A binder for this site had to satisfy two kinds of chemistry at once. The surface mixes positively charged arginines and lysines, which pay a price when shielded from water without a partner, with nonpolar patches that favor being covered. The target was a DUF4219 domain-containing protein from Paxillus rubicundulus Ve08.2h10, possibly a single domain of it, and the binder was a 70-residue miniprotein. All structures and changes in binding described here were predicted by computation, and none was checked by measurement.

Target sequence: MGKYDHIPMLTGLENYHAWRTDMKYALGAEDLWCHVSTGTDPSDPLDFASIKPLPTVIVQPTEAETLAIRKWLVDDIKTKGFIHCFLSTPIRQIVPNDQATTVRAIWDIIGRHYRRKDLSTQFVIRKQLAALRMKDASNASRYVGEHLSL

Starting binder: GSIELELDIYIYEDDDGKEMVDARIAILYDNGEYLDLLLERYLKFPYSPESEEKIRKAVIEMFEIVKKHQ

Computed backbone of the complex, before any changes:
Amino acid sequence: MGKYDHIPMLTGLENYHAWRTDMKYALGAEDLWCHVSTGTDPSDPLDFASIKPLPTVIVQPTEAETLAIRKWLVDDIKTKGFIHCFLSTPIRQIVPNDQATTVRAIWDIIGRHYRRKDLSTQFVIRKQLAALRMKDASNASRYVGEHLSL
Amino acid sequence: GSIELELDIYIYEDDDGKEMVDARIAILYDNGEYLDLLLERYLKFPYSPESEEKIRKAVIEMFEIVKKHQ
């Protein structure tokens, strides 16, 4: 159990930076940083985002696709479990605990919670679409425009 | 089933005082029991007048990918 004894429990802004740095290297050592990283830094070849496999036919995944998706989900759950071990009880209460929320989204929520100077307007848009077509792509573009102008 | 879009846009100052945009774009499938993540993409770039267009382009590309897999 001593391998990670140096990682503090996240309790607040005072230890967030140290916690974040220690978590990054600990997750890297477990080959799980790829479940957290976003792949948005082209200068860092280790900033590789592990992407949930998308079946060739979404509603009819093959057996091989199902196994690949399951492996990705298991690794995501492992990463969530690891991070939770280093969150204080109050901090655990602010993170979602449901299947659809990836660890990457949880990491983003934690980071936003401790970002003191925040100029953003955050929008979460959920729309029900029966099928995807060109008009659906056009509708999504309009939704982006409407929400950014707010 | 149905397709849902989640769009989280966050504009902030980094440690150097530079205005940045972080965007999370997720397309989920509602199969009647739960929301199943299909595609998720993160963008991070300096804030600029082109910020809306960069996000719009990424959303459109992601919908086109999902469409090809239906």
């Amino acid at each position: 159990m001593g391998k990670y004894d140096h990682i503090p429990m996240l309790t607040g802004l005072e230890n967030y930076h140290a916690w974040r740095t220690d978590m990054k290297y600990a997750l890297g050592a477990e080959d799980l940083w790829c479940h957290v990283s976003t792949g948005t830094d082209p200068s860092d070849p280790l900033d590789f985002a592990s992407i949930k496999p998308l079946p060739t036919v979404i509603v009819q995944p093959t057996e091989a696709e199902t196994l690949a998706i399951r492996k990705w989900l298991v690794d995501d759950i492992k990463t969530k479990g690891f991070i939770h071990c280093f969150l204080s009880t109050p901090i655990r209460q602010i993170v979602p605990n449901d299947q659809a929320t990836t660890v990457r989204a949880i990491w983003d929520i934690i980071g936003r919670h401790y970002r003191r100077k925040d100029l953003s307007t955050q929008f979460v848009i959920r729309k029900q679409l029966a099928a995807l077509r060109m008009k659906d792509a056009s509708n999504a573009s309009r939704y982006v425009g409407e929400h950014l102008s707010l | 089933g149905s397709i849902e879009l989640e769009l989280d846009i966050y504009i902030y100052e980094d440690d150097d005082g530079k205005e940045m945009v972080d965007a999370r774009i997720a397309i989920l499938y509602d199969n009647g029991e739960y929301l199943d993540l299909l595609l998720e993409r993160y963008l991070k770039f300096p804030y600029s007048p082109e910020s809306e267009e960069k996000i719009r382009k990424a959303v459109i590309e992601m919908f086109e990918i999902v469409k090809k897999h239906q």

The binder approached the target with three strands and a helix. Each candidate carried replacements made in the parent, meaning the best design up to that point, and was compared with it.

The first candidate changed tyrosine 34 to isoleucine, tyrosine 42 to arginine and leucine 43 to glutamate. It came out far behind in the prediction. On the binder's third strand, Tyr42 had rested against target Thr38, Arg104 and Asp108 and hydrogen-bonded to the backbone of Arg104 and Ala105. Arginine paired with Asp108 but gave up the rest and brought its charge near target Arg112. The other two new side chains made little contact. The binder also shifted, breaking the salt bridge from its Glu40 to target Arg104.

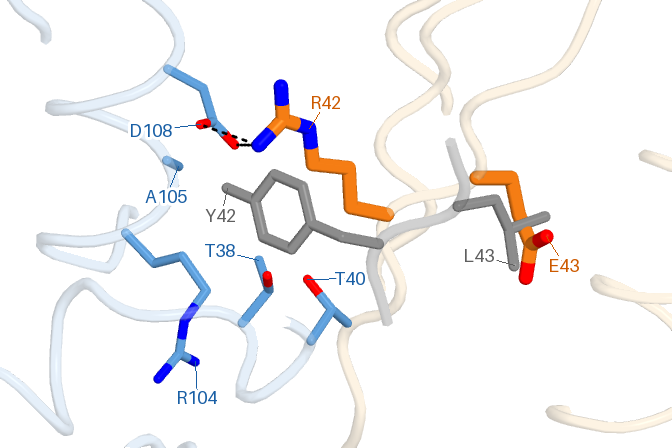
Tyrosine 42 to arginine and leucine 43 to glutamate near target Thr40, Arg104 and Asp108, with old side chains gray, new ones orange and target residues blue. Dashes in these pictures mark polar contacts in a single prediction; only those that persist from model to model count as bonds in the text.

Next came leucine 37 to tyrosine, glutamate 40 to alanine and lysine 67 to methionine, and the predicted effect was strongly negative. No reliable binding arrangement emerged. In the parent, Leu37 had lain against target Lys52, Glu40 had engaged target Thr102 and Arg104, and Lys67 had no stable partner. Alanine can supply neither Glu40's side-chain hydrogen bond nor its charge, a plausible but unisolated cause.

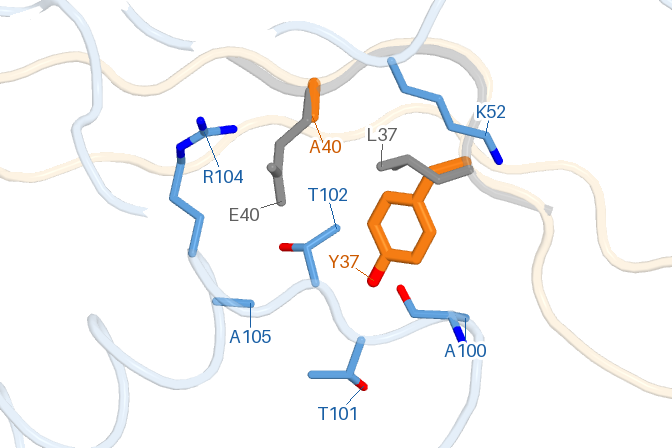
Leucine 37 to tyrosine and glutamate 40 to alanine, overlaid on the parent's pose near target Lys52, Thr102 and Arg104.

Changing glutamate 13 to isoleucine and phenylalanine 63 to glutamate left the prediction about level. At the end of the binder's first strand, Ile13 settled against target Leu119, which glutamate had only grazed. In the helix, Glu63 lost the ring's contact with target Ala140. Gains and losses may have cancelled, and the parent stayed.

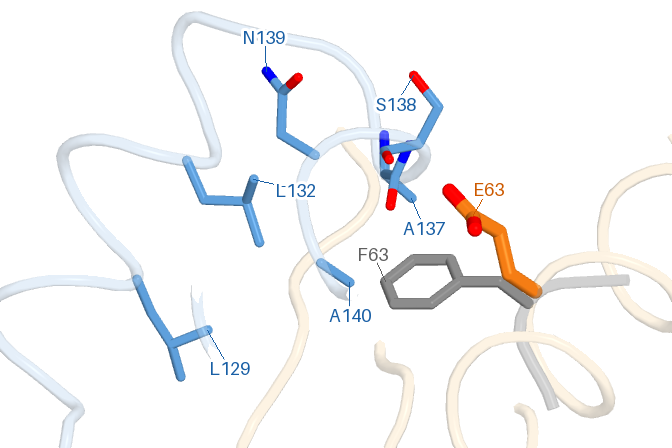
Phenylalanine 63 to glutamate beside target Leu129, Leu132 and Ala140.

With isoleucine 11 to valine and isoleucine 55 to leucine, the predicted effect was neutral. Binder position 11 hardly reached the target with either side chain. Leu55, in the helix, kept the contact with target Leu148 and added Val144, a conservative exchange that brought no clear benefit.

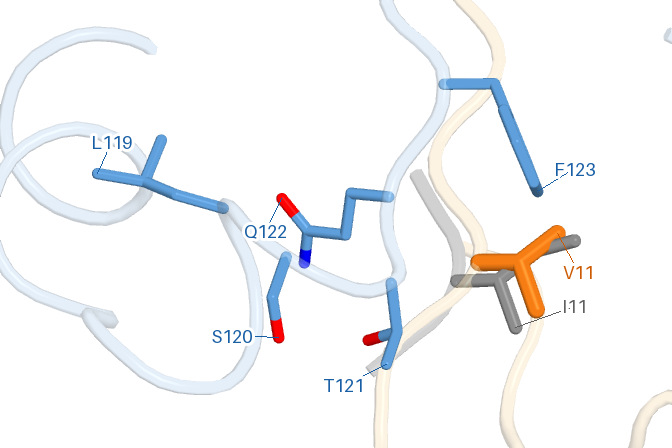
Isoleucine 11 to valine beside target residues Leu119 to Phe123.

A candidate combining tyrosine 10 to aspartate, arginine 24 to phenylalanine and glutamine 70 to isoleucine fell behind in the prediction. Tyr10 had lain against target Arg112, Arg115 and Asp118, and aspartate formed salt bridges to Arg115 and Lys117 instead. On the second strand, Phe24 only brushed target Ala105, where arginine had packed, while the terminal Ile70 found target Ala137. The binder moved, its Glu40 lost the hydrogen bond to target Thr102, and its Lys44 approached the like-charged target Arg115. The new salt bridges apparently did not cover these costs.

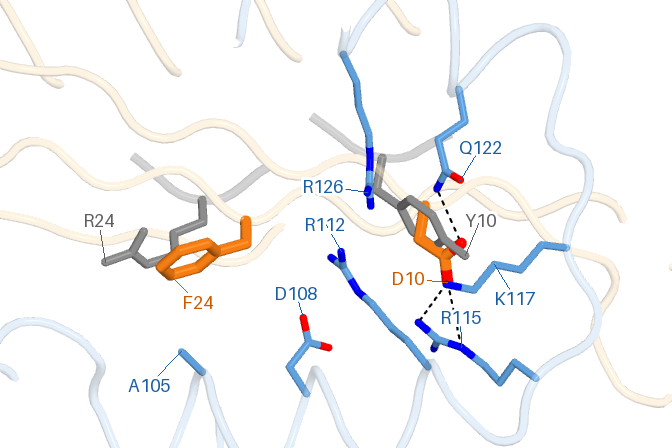
Tyrosine 10 to aspartate and arginine 24 to phenylalanine among target Ala105, Arg112, Arg115 and Lys117.

Isoleucine 60 to leucine and lysine 67 to glutamate, both in the helix, made no appreciable predicted difference. Leu60 stayed on target Ser141 and reached Ala137, and Glu67 touched target Leu132 where lysine had made no lasting contact. The extra touching did not translate into an advantage.

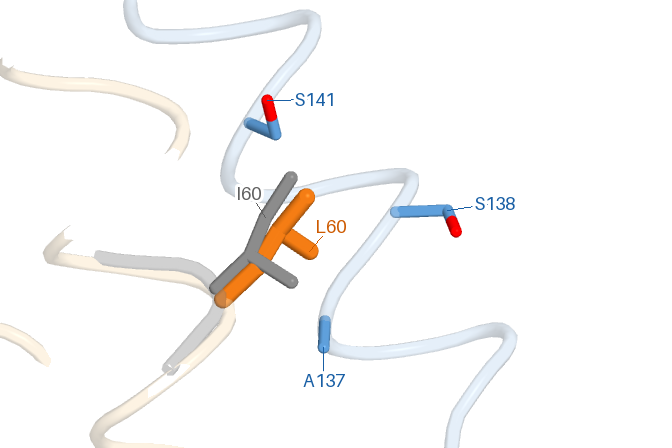
Isoleucine 60 to leucine near target Ala137, Ser138 and Ser141.

The following candidate carried leucine 38 to phenylalanine, glutamate 40 to glycine and histidine 69 to tyrosine. The predicted effect was sharply negative, with no dependable model of the complex. Binder Leu38 and His69 had both leaned on Leu54 and Ile58 in a target loop, and His69 had also hydrogen-bonded to that loop's backbone. Larger rings may have crowded this spot, while glycine removed the partner of target Arg104 and tends to weaken strands.

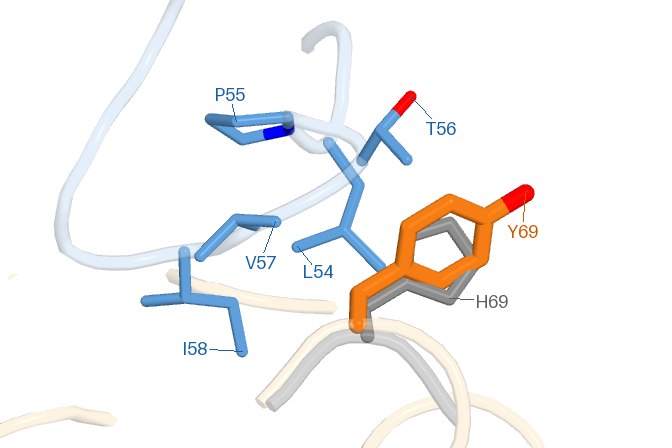
Histidine 69 to tyrosine, overlaid on the parent's pose beside target residues Leu54 to Ile58.

Isoleucine 11 to phenylalanine, isoleucine 55 to leucine and arginine 56 to histidine finished about even with the parent in the prediction. Even the larger Phe11 only skimmed the target, and Leu55 remained on target Leu148. His56 rested against target Ser141 but lost arginine's hydrogen bond to its backbone and the contact with Val144, which suggested that these were dispensable here.

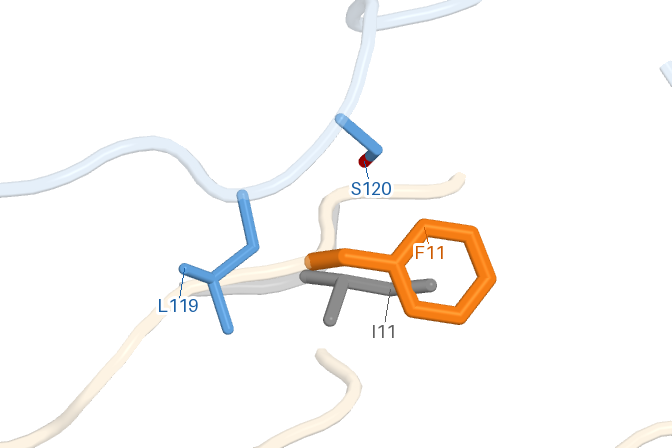
Isoleucine 11 to phenylalanine near target Leu119 and Ser120.

For isoleucine 9 to valine with phenylalanine 63 to leucine, the predicted effect was positive, and this candidate became the parent. On the first strand, Val9 contacted target Leu150 where isoleucine had touched Leu148, and binder Leu7 picked up Leu148. Leu63 kept the contact with target Ala140. Both side chains became smaller while staying nonpolar, which may have let the strand and helix seat more comfortably. Neither was tested alone.

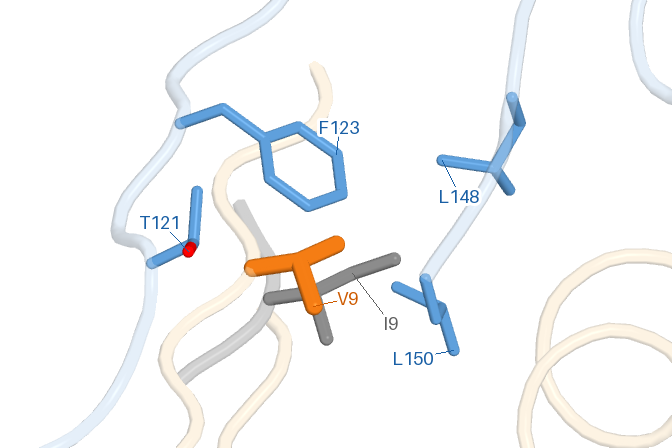
Isoleucine 9 to valine among target Thr121, Phe123, Leu148 and Leu150.

On this new parent, isoleucine 11 to threonine and isoleucine 55 to lysine produced no clear predicted change. Thr11 was as loosely engaged as isoleucine had been. Lys55 largely withdrew from target Leu150, which Ile55 had covered in this parent, so that nonpolar contact seemed to matter little.

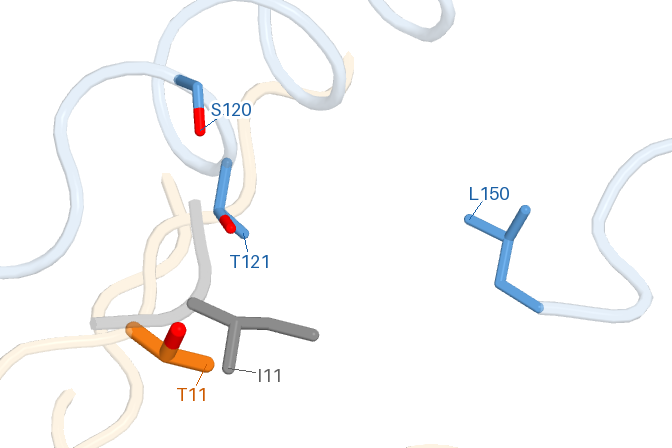
Isoleucine 11 to threonine near target Ser120, Thr121 and Leu150.

Leucine 38 to arginine, tyrosine 42 to alanine and glutamine 70 to glutamate put the next candidate far behind in the prediction. It could not be placed on the target with any certainty. Arginine introduced a charge where leucine had met target Leu54 and Ile58, and alanine removed the ring that had spanned target Thr38, Arg104 and Asp108. Either could have been costly, as could the new charge at position 70, previously beside target Met134.

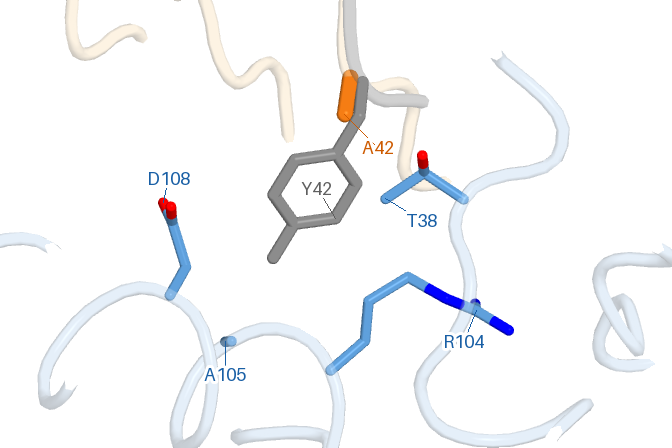
Tyrosine 42 to alanine, overlaid on the parent's pose near target Thr38, Arg104, Ala105 and Asp108.

The prediction was essentially unmoved by isoleucine 60 to glutamate and lysine 67 to leucine. Glu60 stayed against target Ser141 and added a hydrogen bond to Ser138. Leu67 extended lysine's contact with target Met134 to Leu132 and Arg133. This part of the binder helix appeared to accept charged and nonpolar side chains alike.

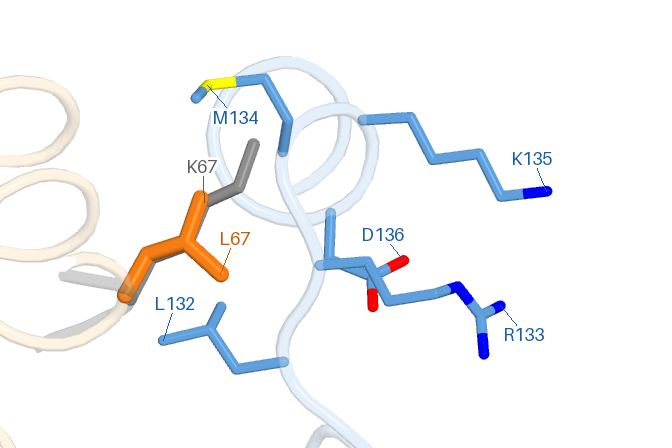
Lysine 67 to leucine beside target Leu132, Arg133 and Met134.

Tyrosine 10 to aspartate, leucine 37 to phenylalanine and glutamate 52 to lysine came out ahead in the prediction, and all three were carried forward. Asp10 traded tyrosine's contacts with target Arg112 and Val124 for a salt bridge to Arg115, a hydrogen bond to Ser120 and contact with Gln122. Phe37 kept the backbone hydrogen bond to target Lys52 and laid its ring against that residue, Trp72 and Thr102.

In the helix, the binder's own Lys52 hydrogen-bonded to the backbone of target Gly145 and Leu148, where glutamate had merely rested on Leu148 and Leu150. Lysine can donate to backbone carbonyls, which glutamate normally cannot. The first strand also gained contacts with target Arg126, Gln128 and Leu129. Since Asp10 had appeared earlier in a candidate that fell behind, its value may have depended on the accompanying replacements, or they may have supplied the gain.

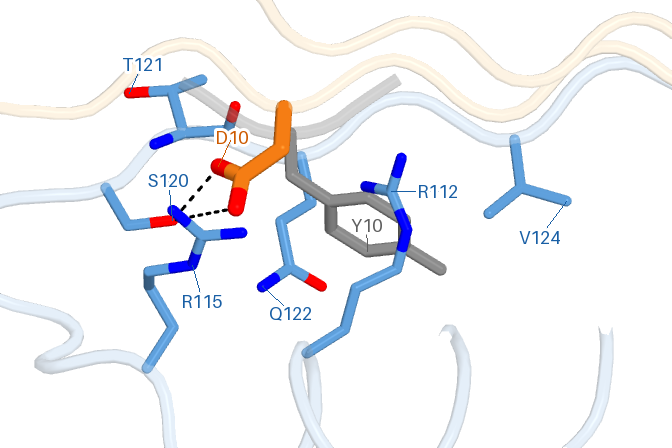
Tyrosine 10 to aspartate among target Arg112, Arg115, Ser120 and Gln122.

When glutamate 13 to lysine was paired with arginine 24 to valine, the predicted effect was negative. Lys13 preserved both the backbone pairing and the contact with target Leu119. Val24 lost arginine's contact with target Ala105, though it also removed a positive charge near target Arg126. Elsewhere, Arg126 lost its bonds to binder Leu7 and Asp8, and binder Lys44 again approached target Arg115. Arg24 may have helped position the binder's sheet, although it was never replaced alone.

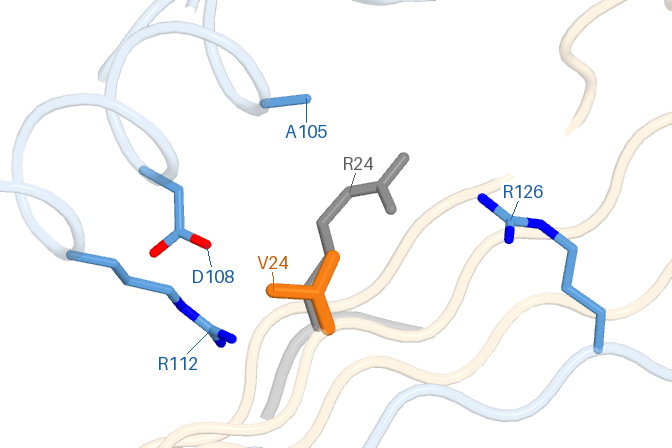
Arginine 24 to valine near target Ala105, Asp108, Arg112 and Arg126.

Isoleucine 11 to valine with glutamine 70 to leucine roughly tied the parent in the prediction. Val11 kept the backbone pairing with target Thr121 but no longer lay against Phe123 and Leu150. Leu70 retained glutamine's contact with target Leu132 and added Ile58. The two may have offset each other, or both may have been minor.

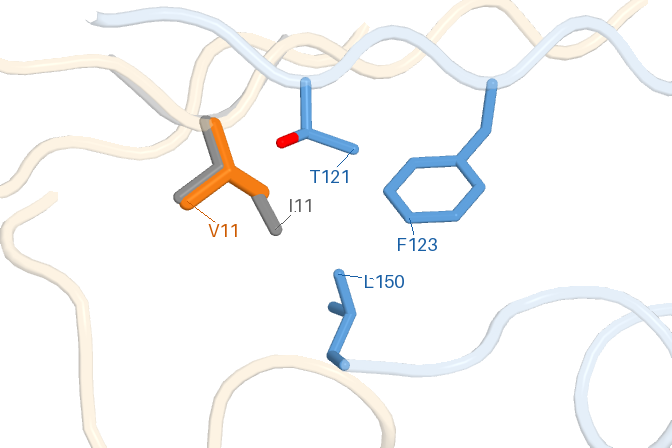
Isoleucine 11 to valine near target Thr121, Phe123 and Leu150.

Glutamate 4 to lysine together with glutamate 40 to isoleucine came out far behind in the prediction, yielding no credible bound structure. Glu4 had only skirted target Arg126, Lys127 and Gln128, though a lysine there might be repelled. Isoleucine could not maintain Glu40's salt bridge to target Arg104, a loss shared by every replacement tried at that position.

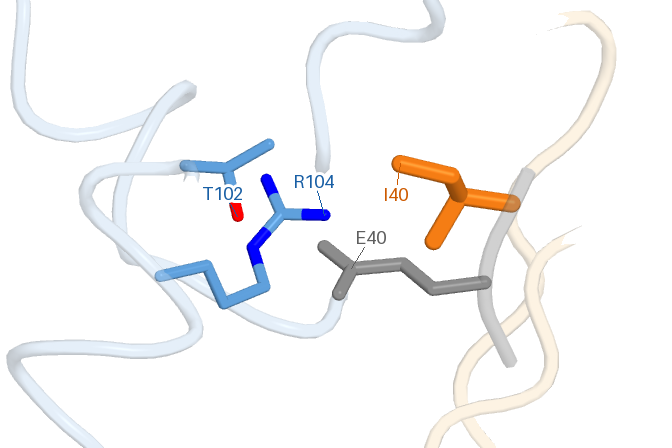
Glutamate 40 to isoleucine, with target Thr102 and Arg104.

The best design overall was therefore the one carrying Val9, Asp10, Phe37, Lys52 and Leu63. It came out far ahead of the start in the prediction, with a confidently modelled interface.

Final binder: GSIELELDVDIYEDDDGKEMVDARIAILYDNGEYLDFLLERYLKFPYSPESKEKIRKAVIEMLEIVKKHQ

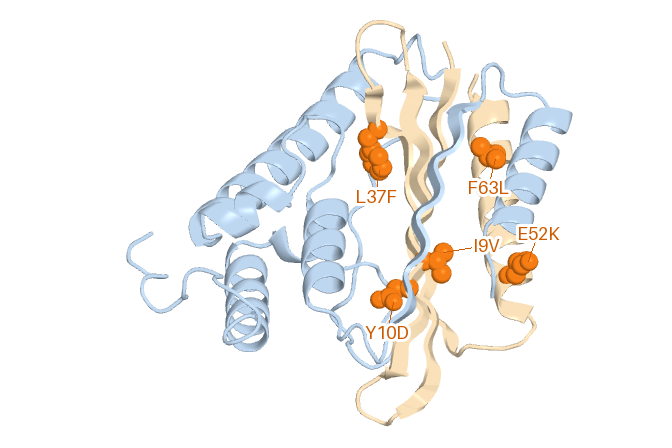
The whole final complex, with the target pale blue, the binder pale orange and side chains that differ from the start as orange spheres.

For this target, the predictions favored a first binder strand paired backbone to backbone with target residues Leu119 to Leu129. They favored compact nonpolar side chains at binder positions 9 and 63, and the combination of aspartate at 10 facing target Arg115, phenylalanine at 37 against target Trp72, and lysine at 52 bonding to the target backbone. These arrived in groups, so their individual contributions remained uncertain. Binder positions 11, 55, 60 and 67 tolerated varied chemistry.

The predictions argued most strongly for preserving the binder's third strand: glutamate at 40 for target Arg104, tyrosine at 42 across target Arg104 and Asp108, and leucine at 38, alongside His69, on target Leu54 and Ile58. Every candidate that altered position 38, 40 or 42 fell far behind, though always with other replacements present. They also disfavored exchanging binder Arg24 for a nonpolar residue, and arrangements that brought positive charge close to target Arg112 or Arg115.